# Mutating an antibody against a DUF7079 protein

Our target is a DUF7079 domain-containing protein from Paraburkholderia, possibly just one domain of it. The site we're looking at combines helical surfaces with loops, and mixes greasy side chains with charged ones. Our binder is an antibody Fv, numbered sequentially along each chain. Every structure and binding change here comes from computation, not experiment.

Target: MLKPDEVERRLPVWVALSELFLDTEFDEIACRYVAERLRCSGFGLQELEDILRDEVAPAFLPNLLVAGEWSGWSPEAVRDIVLGHLDKQSARARLPVILRREWRQRTMEPVARDWEKVKATLISSASS

Starting antibody: VH: QVQLVQSGAEVKKPGSSVKVSCEASGVSLSRAIVSWVRQAPGQGLEWMGGIIPKFFLINYAQKFQGRVTITADGLTSTVYMELSRLRSEDTAVYFCARTKKEPKGSKSLDVIWGQGTMVTVSA VL: DIQMTQSPSSLSASVGDRVTITCRASQSIGNRLNWYQQKPGKAPSLLIFSASNLRSGVPSRFSGSGSGTDFTLTISSLQPEDFATYYCQQLFNFPWTFGQGTKVEIK

Here is the predicted structure of the unmutated complex.
């Protein structure tokens, strides 16, 4: 279970990454906005990808599969959704390791293209 | 024709388990959320859990944690719910429901229900 | 868990009446709310998705409104076939909880 200060540190990242899971077009303006929020987070690129894969994507995939468009989630809503997912992970530890590995790899598929755009934007901003 | 067909009614003794099936025709369950919802006689609807088969993403309501198991068979387009350590208060109709947005840029959503499976738990 | 509270629990109305059913969420759920109709002995059926959108084939006398925490299902002119129990359900976060239901009886 994450400590309160770790939740506070991660919350801006969770909010930014949740934008990948809105059922709307992820254009260059949205991409730059997400990348800028992540750049200011203090997390390295691998840490951001791990947060997306393990904390955000499993919590928000249902939105891509069942939702129509809406304006996004408040920070309070994002916190509740992600923490709710993380609390349930210990109950799922009974799954075979191979099945957990497989779904972990697959959760990134729906947003992989958009995530690559965000990563590219983060890298190019750092070099200029 | 899109439909969900559930397995037939069951009579069970306390302490045993039941496994109910939900088979889709005319649609894939792979990228949908398939929920299990129960309704005790004269009572309201109670969400038990759900699965997204393609991602093996499973969520259970805390009330049923440790007793319910939801699985999917992609080859037969079937989802299963197994409830263990049955008690008399588990007597209910058990429904599966498929929730999925419509394709093609639409923001619409549909929910299709199975016909329900009566499970009676008595000594 | 998000609690969904429906009001009233039951009502009786005449054919032609305007009927209003409310649903309140314990926290904001945006527009992530469905309405269902259930007739005795049958599975529920979807009426309204995303708070205000009619499912294809549902009569236009049904309408939904609201966002955030307060939602309303309206039947503008009640018909004999509308006697049923109505449920709201939030789809904002798991578990996808239902309201306790509203039974509509025709006088």
């Amino acid at each position: 279970m994450l400590k309160p200060d770790e939740v506070e540190r991660r919350l801006p990242v969770w909010v930014a990454l949740s934008e990948l899971f809105l059922d709307t077009e992820f254009d260059e303006i949205a991409c730059r906005y997400v990348a800028e929020r992540l750049r200011c987070s203090g997390f390295g690129l691998q840490e951001l990808e791990d947060i997306l894969r393990d904390e955000v994507a499993p919590a928000f995939l249902p939105n891509l599969l069942v939702a129509g468009e809406w304006s996004g989630w408040s920070p309070e809503a994002v916190r509740d959704i992600v923490l709710g997912h993380l609390d349930k992970q210990s109950a799922r530890a009974r799954l075979p390791v191979i099945l957990r590995r497989e779904w972990r790899q697959r959760t990134m598929e729906p947003v992989a293209r958009d995530w690559e755009k965000v990563k590219a934007t983060l890298i190019s901003s750092a070099s200029s | 024709q899109v439909q969900l067909v559930q397995s037939g009614a069951e009579v069970k003794k306390p302490g045993s388990s039941v496994k109910v099936s939900c088979e889709a025709s005319g649609v894939s369950l792979s990228r949908a959320i398939v929920s299990w919802v129960r309704q005790a006689p004269g009572q309201g609807l109670e969400w038990m859990g759900g699965i997204i088969p393609k991602f093996f993403l499973i969520n259970y309501a805390q009330k049923f944690q440790g007793r319910v198991t939801i699985t999917a068979d992609g080859l037969t387009s079937t989802v299963y719910m197994e409830l263990s350590r049955l008690r008399s208060e588990d007597t209910a109709v058990y429904f599966c429901a498929r929730t999925k947005k419509e394709p093609k840029g639409s923001k619409s959503l549909d929910v299709i229900w199975g016909q329900g499976t009566m499970v009676t738990v008595s000594a | 868990d998000i609690q969904m509270t429906q009001s009233p629990s039951s009502l009786s109305a005449s054919v032609g009446d305007r009927v209003t059913i409310t649903c309140r969420a314990s926290q904001s759920i945006g527009n992530r709310l469905n309405w269902y109709q259930q007739k005795p002995g049958k599975a529920p059926s979807l009426l309204i998705f995303s708070a205000s959108n009619l499912r294809s084939g549902v009569p236009s006398r049904f309408s939904g409104s609201g966002s955030g925490t307060d939602f309303t299902l309206t039947i503008s002119s009640l018909q004999p076939e509308d006697f049923a129990t109505y449920y709201c359900q939030q789809l904002f976060n798991f578990p996808w909880t239902f309201g306790q239901g509203t039974k509509v009886e025709i006088k």

We compare each variant with the working design, the best one so far. Binder residues carry a chain label; all others are the target's.

## Heavy-chain F56W + T99V + light-chain R32K

When F56W + T99V + R32K is introduced, predicted binding is essentially unchanged. Heavy-chain Trp56 still rests on Leu95 and Trp103, and heavy-chain Val99 on Val66. Light-chain Lys32 trades a hydrogen bond with Asn63 for bonds to the Ala67 and Gly68 backbone and a salt bridge with Glu69. The new contacts bring no net benefit, so we keep the starting design.

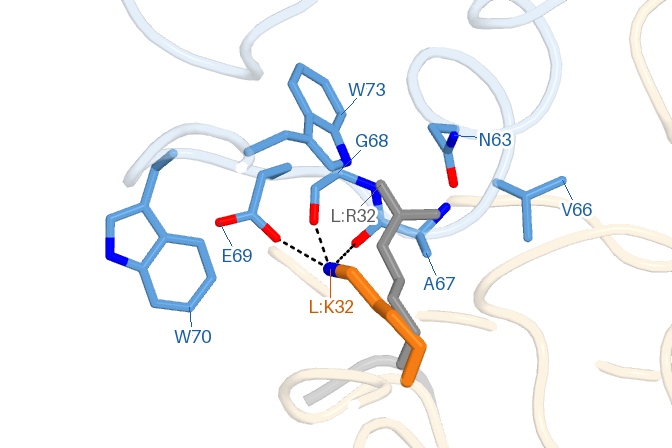
Light-chain R32K near Asn63, Ala67, Gly68 and Glu69, with the old side chain gray, the new one orange and target residues blue. Dashes in these pictures mark polar contacts in a single prediction; the text counts only contacts that most of the models share.

## Heavy-chain L57M + light-chain R32D + P95K

Introduced into the working design, L57M + R32D + P95K produces a large predicted loss in binding. No reliable pose emerges, so we can only speculate. Heavy-chain Leu57 had nestled against Pro58, Leu61 and Arg92. Light-chain Asp32 might be repelled by Glu69, while light-chain Lys95 removes a rigid proline near the like-charged Lys88.

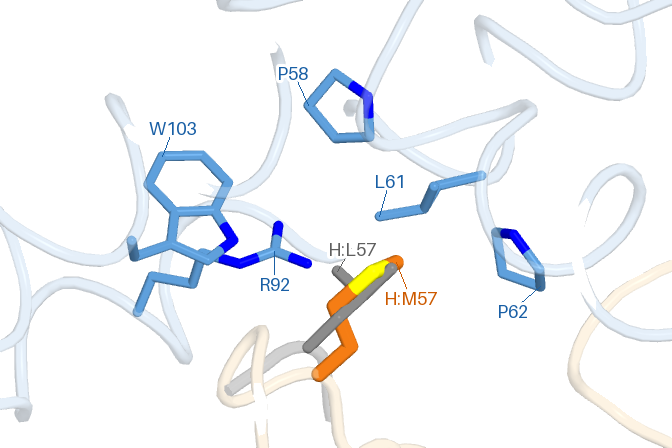
Heavy-chain L57M with the target's Pro58, Leu61 and Arg92.

## Heavy-chain N59D + K101L

For the N59D + K101L variant, we'd expect much weaker binding, and again the pose is uncertain. Heavy-chain Asn59 only grazed Lys88, but heavy-chain Lys101 paired with Asp23, touched Val66 and made a backbone hydrogen bond with Leu65. Leucine cannot form that salt bridge, which makes it the likelier culprit.

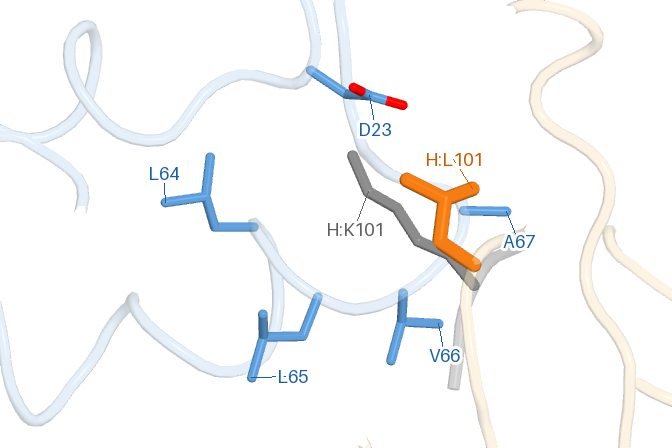
Heavy-chain K101L with the target's Asp23, Leu65 and Val66.

## Heavy-chain K54W + K107R

The K54W + K107R variant's affinity is estimated to be higher than the working design's. Heavy-chain Trp54 keeps the backbone bond to Arg106, but now also lies against that residue and hydrogen-bonds to Glu109. Heavy-chain Arg107 reaches Trp70, where lysine had no lasting contact, and heavy-chain Arg31 gains a salt bridge with Glu109. Arginine's flat, charged tip pairs well with aromatic rings, which could favor both mutations. This becomes our working design.

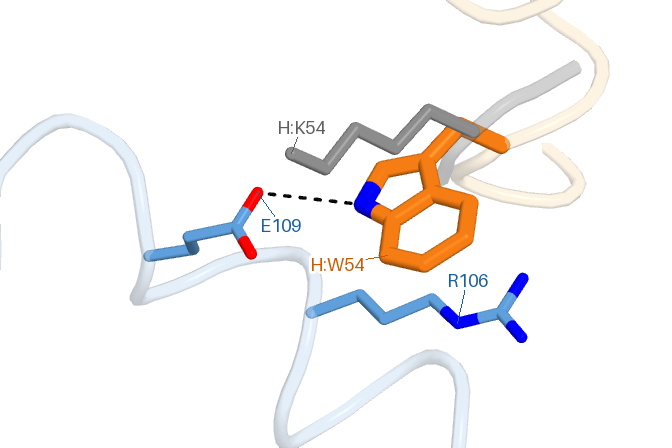
Heavy-chain K54W beside the target's Arg106 and Glu109.

## Heavy-chain L57A + G105N

When L57A + G105N is introduced, predicted binding is greatly weakened. Heavy-chain Ala57 loses Pro58 and scarcely reaches Arg92, and its neighbors lose contacts with Arg92 and Leu95. Heavy-chain Asn105 merely brushes Asp23, where glycine made no stable contact. Shortening the leucine may leave the CDR-H2 loop poorly supported.

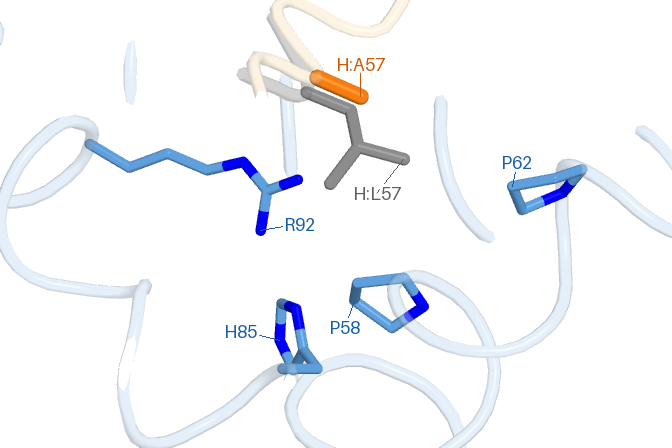
Heavy-chain L57A near the target's Pro58 and Arg92.

## Heavy-chain R31Y + N59R + light-chain L91M

Introducing R31Y + N59R + L91M produces a steep drop in computed binding. Heavy-chain Tyr31 touches Leu65 but reduces the Glu109 salt bridge to a hydrogen bond. Heavy-chain Arg59 loses asparagine's contact with Lys88, perhaps through charge repulsion. Light-chain Met91 meets Val66 more fully than leucine did, evidently without compensating.

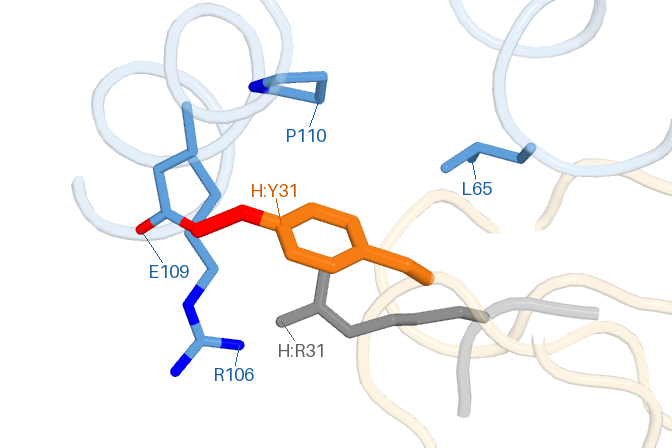
Heavy-chain R31Y with the target's Leu65 and Glu109.

## Heavy-chain R31K + L57Y

For R31K + L57Y, we'd expect weaker binding than the working design's. Heavy-chain Lys31 stays positive yet loses the Glu109 salt bridge. Heavy-chain Tyr57 leaves Pro58 and Arg92 for Pro62, and its neighbors lose their backbone bonds to Arg92. The ring may be too bulky for leucine's place.

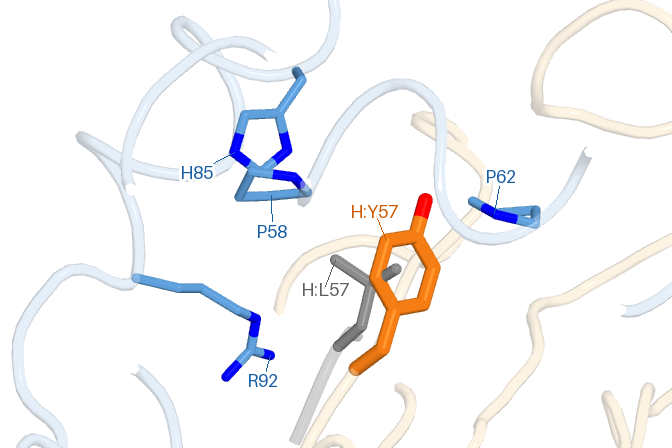
Heavy-chain L57Y among the target's Pro58, Pro62 and Arg92.

## Heavy-chain W54Y + F55Y + light-chain L91Y

This variant's affinity, with W54Y + F55Y + L91Y, is estimated to exceed the working design's. Heavy-chain Tyr54 retains tryptophan's interactions and adds packing against Glu109, although heavy-chain Arg31 loses its bridge there. Heavy-chain Tyr55 keeps phenylalanine's contacts with Leu61, Arg92, Arg106, Thr107 and Pro110. Light-chain Tyr91 settles against Val66, which leucine only skimmed, and hydrogen-bonds to the Ala67 backbone. A ring with a polar tip plausibly suits that loop, though we can't separate the mutations' effects. We carry all three forward.

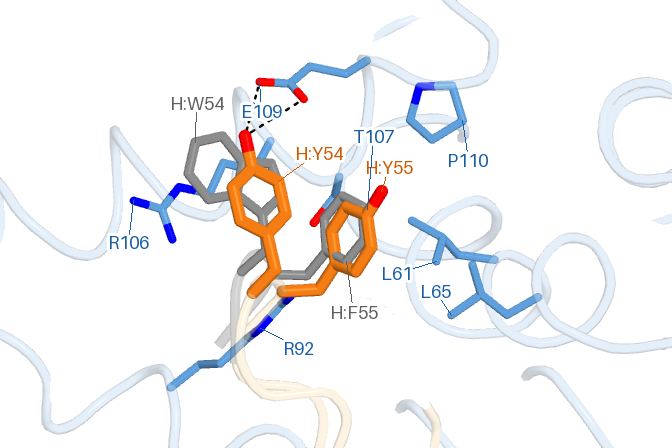
Heavy-chain W54Y + F55Y with the target's Leu61, Arg106, Glu109 and Pro110.

## Heavy-chain L57A + S106I + light-chain F94W

When L57A + S106I + F94W is introduced, modelled binding falls sharply. Heavy-chain Ala57 gives up Pro58 and Arg92, and heavy-chain Ile106 loses serine's glancing contact with Asp23. Light-chain Trp94 sits on Pro62 as phenylalanine did. Seeing the same alanine in another large loss strengthens our suspicion that the leucine matters.

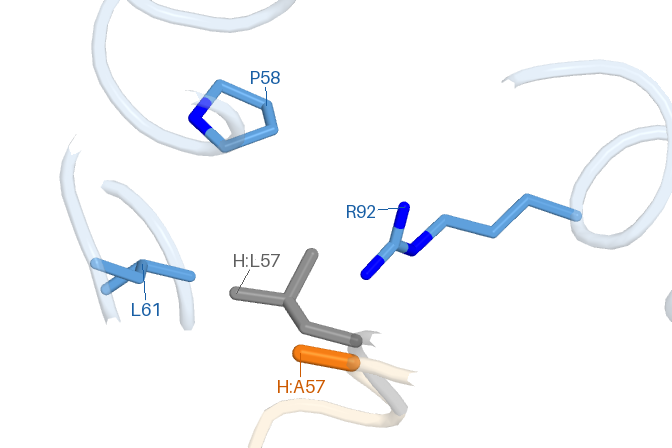
Heavy-chain L57A with the target's Pro58, Leu61 and Arg92.

## Heavy-chain G105R + L109M

Introduced into the working design, G105R + L109M produces a predicted gain in binding. Heavy-chain Met109 covers both Val66 and Ala67, whereas leucine was touching only Ala67. Heavy-chain Ile33 gains Pro62 and Leu65, and heavy-chain Lys101 also closes on Leu65. Methionine's flexibility may allow a snugger fit. Heavy-chain Arg105, like glycine, has no persistent partner, so contacts don't explain any role it plays. Both mutations join the working design.

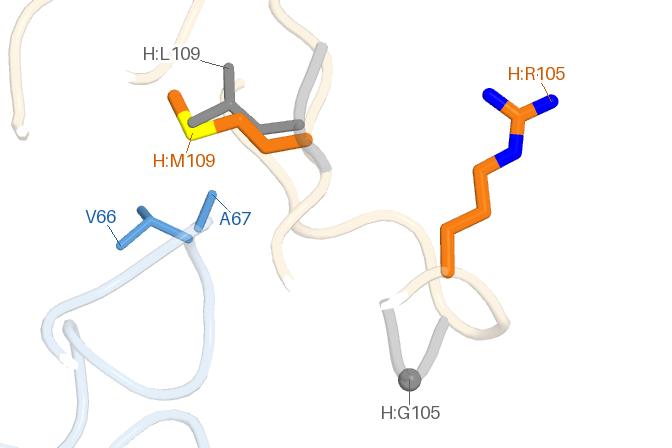
Heavy-chain L109M + G105R, shown with the target's Val66 and Ala67.

## Heavy-chain Y55I + R107L

For the Y55I + R107L variant, we'd expect far weaker binding, and we get no trustworthy pose. Heavy-chain Tyr55 had spanned Leu61, Arg106, Thr107 and Pro110, while heavy-chain Arg107 linked Trp70 and the Asp23 backbone. Smaller aliphatic side chains probably cannot supply that breadth or that hydrogen bond.

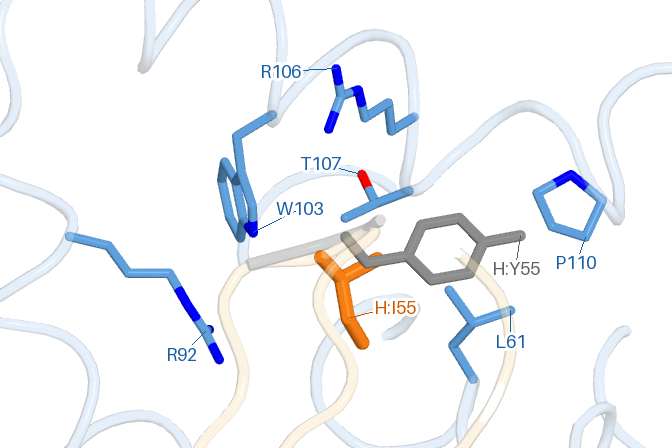
Heavy-chain Y55I with the target's Leu61, Arg106, Thr107 and Pro110.

## Heavy-chain F56Q + light-chain Y91N

The F56Q + Y91N variant's affinity is estimated to be lower than the working design's. Heavy-chain Gln56 keeps Trp103 and the backbone bond to Arg92, but stops packing against Arg92 and Leu95. Light-chain Asn91 loses Ala67 and hardly meets Val66, while light-chain Arg32 loses its Glu69 salt bridge. Polar amides seem poor substitutes for rings on these greasy surfaces.

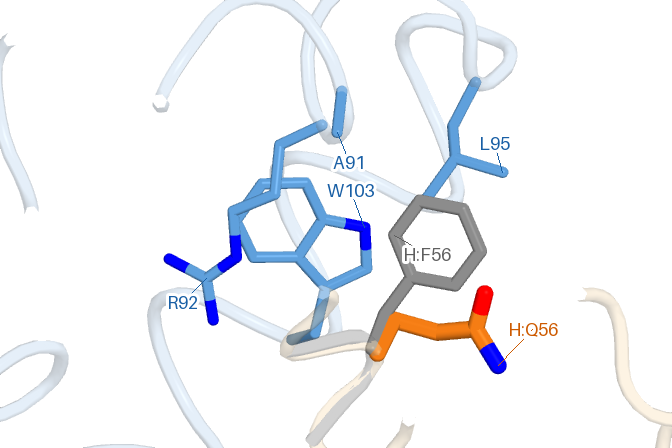
Heavy-chain F56Q near the target's Arg92, Leu95 and Trp103.

## Heavy-chain R107P + light-chain Y91A + F94P

When R107P + Y91A + F94P is introduced, predicted binding is severely weakened. Heavy-chain Pro107 lets go of Asp23 and Trp70, light-chain Ala91 of Val66 and Ala67, and light-chain Pro94 of Pro62. Each mutation removes a large side chain, and the prolines may also distort their loops.

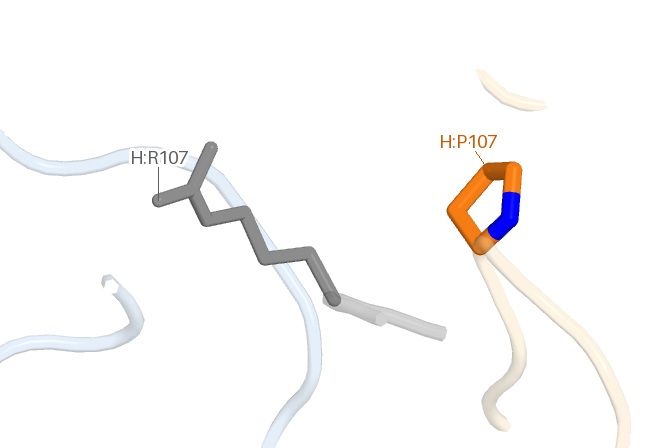
Heavy-chain R107P, with the old binder overlaid on the new pose and no target residue near enough to draw.

## Heavy-chain Y54K + R107K

Introducing Y54K + R107K, which restores both original lysines, produces a large loss in computed binding. Heavy-chain Lys54 forms a salt bridge with Glu109 but no longer packs against it or Arg106. Heavy-chain Lys107 keeps Trp70 but loses the Asp23 backbone bond. Charge alone apparently cannot replace the shape and bonding of tyrosine and arginine.

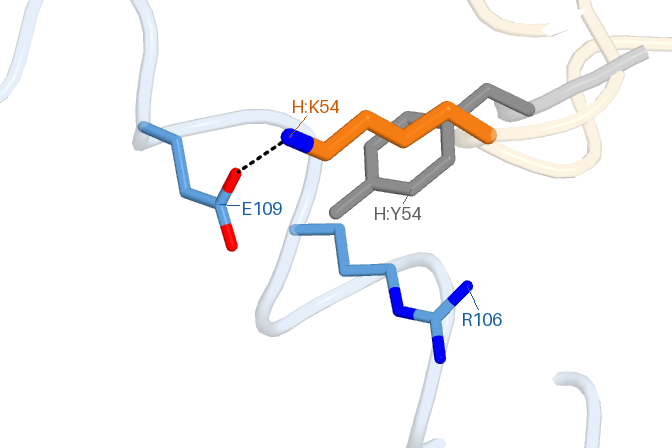
Heavy-chain Y54K beside the target's Arg106 and Glu109.

## Heavy-chain F56I + S108D

For F56I + S108D, we'd expect weaker binding than the working design's. Heavy-chain Ile56 loses Leu95 and the backbone bond to Arg92, and only grazes Arg92 and Trp103. Heavy-chain Asp108 loses serine's faint contact with Ala67. Isoleucine is hydrophobic too, so the ring's size and flatness may be what count.

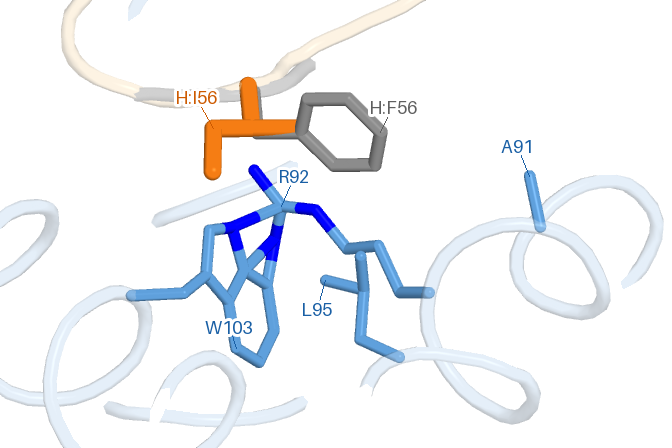
Heavy-chain F56I near the target's Arg92, Leu95 and Trp103.

## What this target wants

Our best design carries heavy-chain K54Y + F55Y + G105R + K107R + L109M and light-chain L91Y. It is predicted to bind far better than the starting antibody, with a confidently modelled interface.

Best design: VH: QVQLVQSGAEVKKPGSSVKVSCEASGVSLSRAIVSWVRQAPGQGLEWMGGIIPYYFLINYAQKFQGRVTITADGLTSTVYMELSRLRSEDTAVYFCARTKKEPKRSRSMDVIWGQGTMVTVSA VL: DIQMTQSPSSLSASVGDRVTITCRASQSIGNRLNWYQQKPGKAPSLLIFSASNLRSGVPSRFSGSGSGTDFTLTISSLQPEDFATYYCQQYFNFPWTFGQGTKVEIK

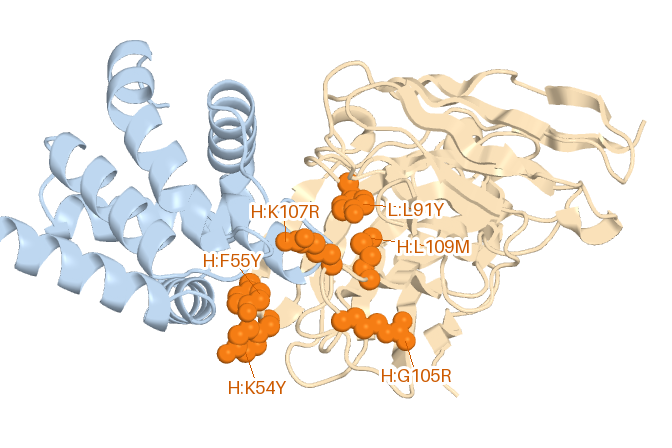
The whole complex, with the target pale blue, the binder pale orange and side chains that differ from the start as orange spheres.

Remember that mutations came in groups, so lessons about single positions are inferences. In CDR-H2, the predictions favor three aromatics: heavy-chain Tyr54 at Arg106 and Glu109, heavy-chain Tyr55 across Leu61 and Pro110, and heavy-chain Phe56, or perhaps tryptophan, at Leu95 and Trp103. Next door, they favor keeping heavy-chain Leu57 against Pro58 and Arg92.

Around the target's Val66 and Ala67, they favor flexible heavy-chain Met109 and the ring and hydroxyl of light-chain Tyr91, with light-chain Phe94 on nearby Pro62. Positive side chains look best where they have specific partners: heavy-chain Lys101 at Asp23, heavy-chain Arg107 at Trp70 and the Asp23 backbone, and light-chain Arg32 at Glu69.

The predictions argue against shrinking the aromatics, resizing heavy-chain Leu57, removing those positive charges, or trading close packing for a salt bridge alone.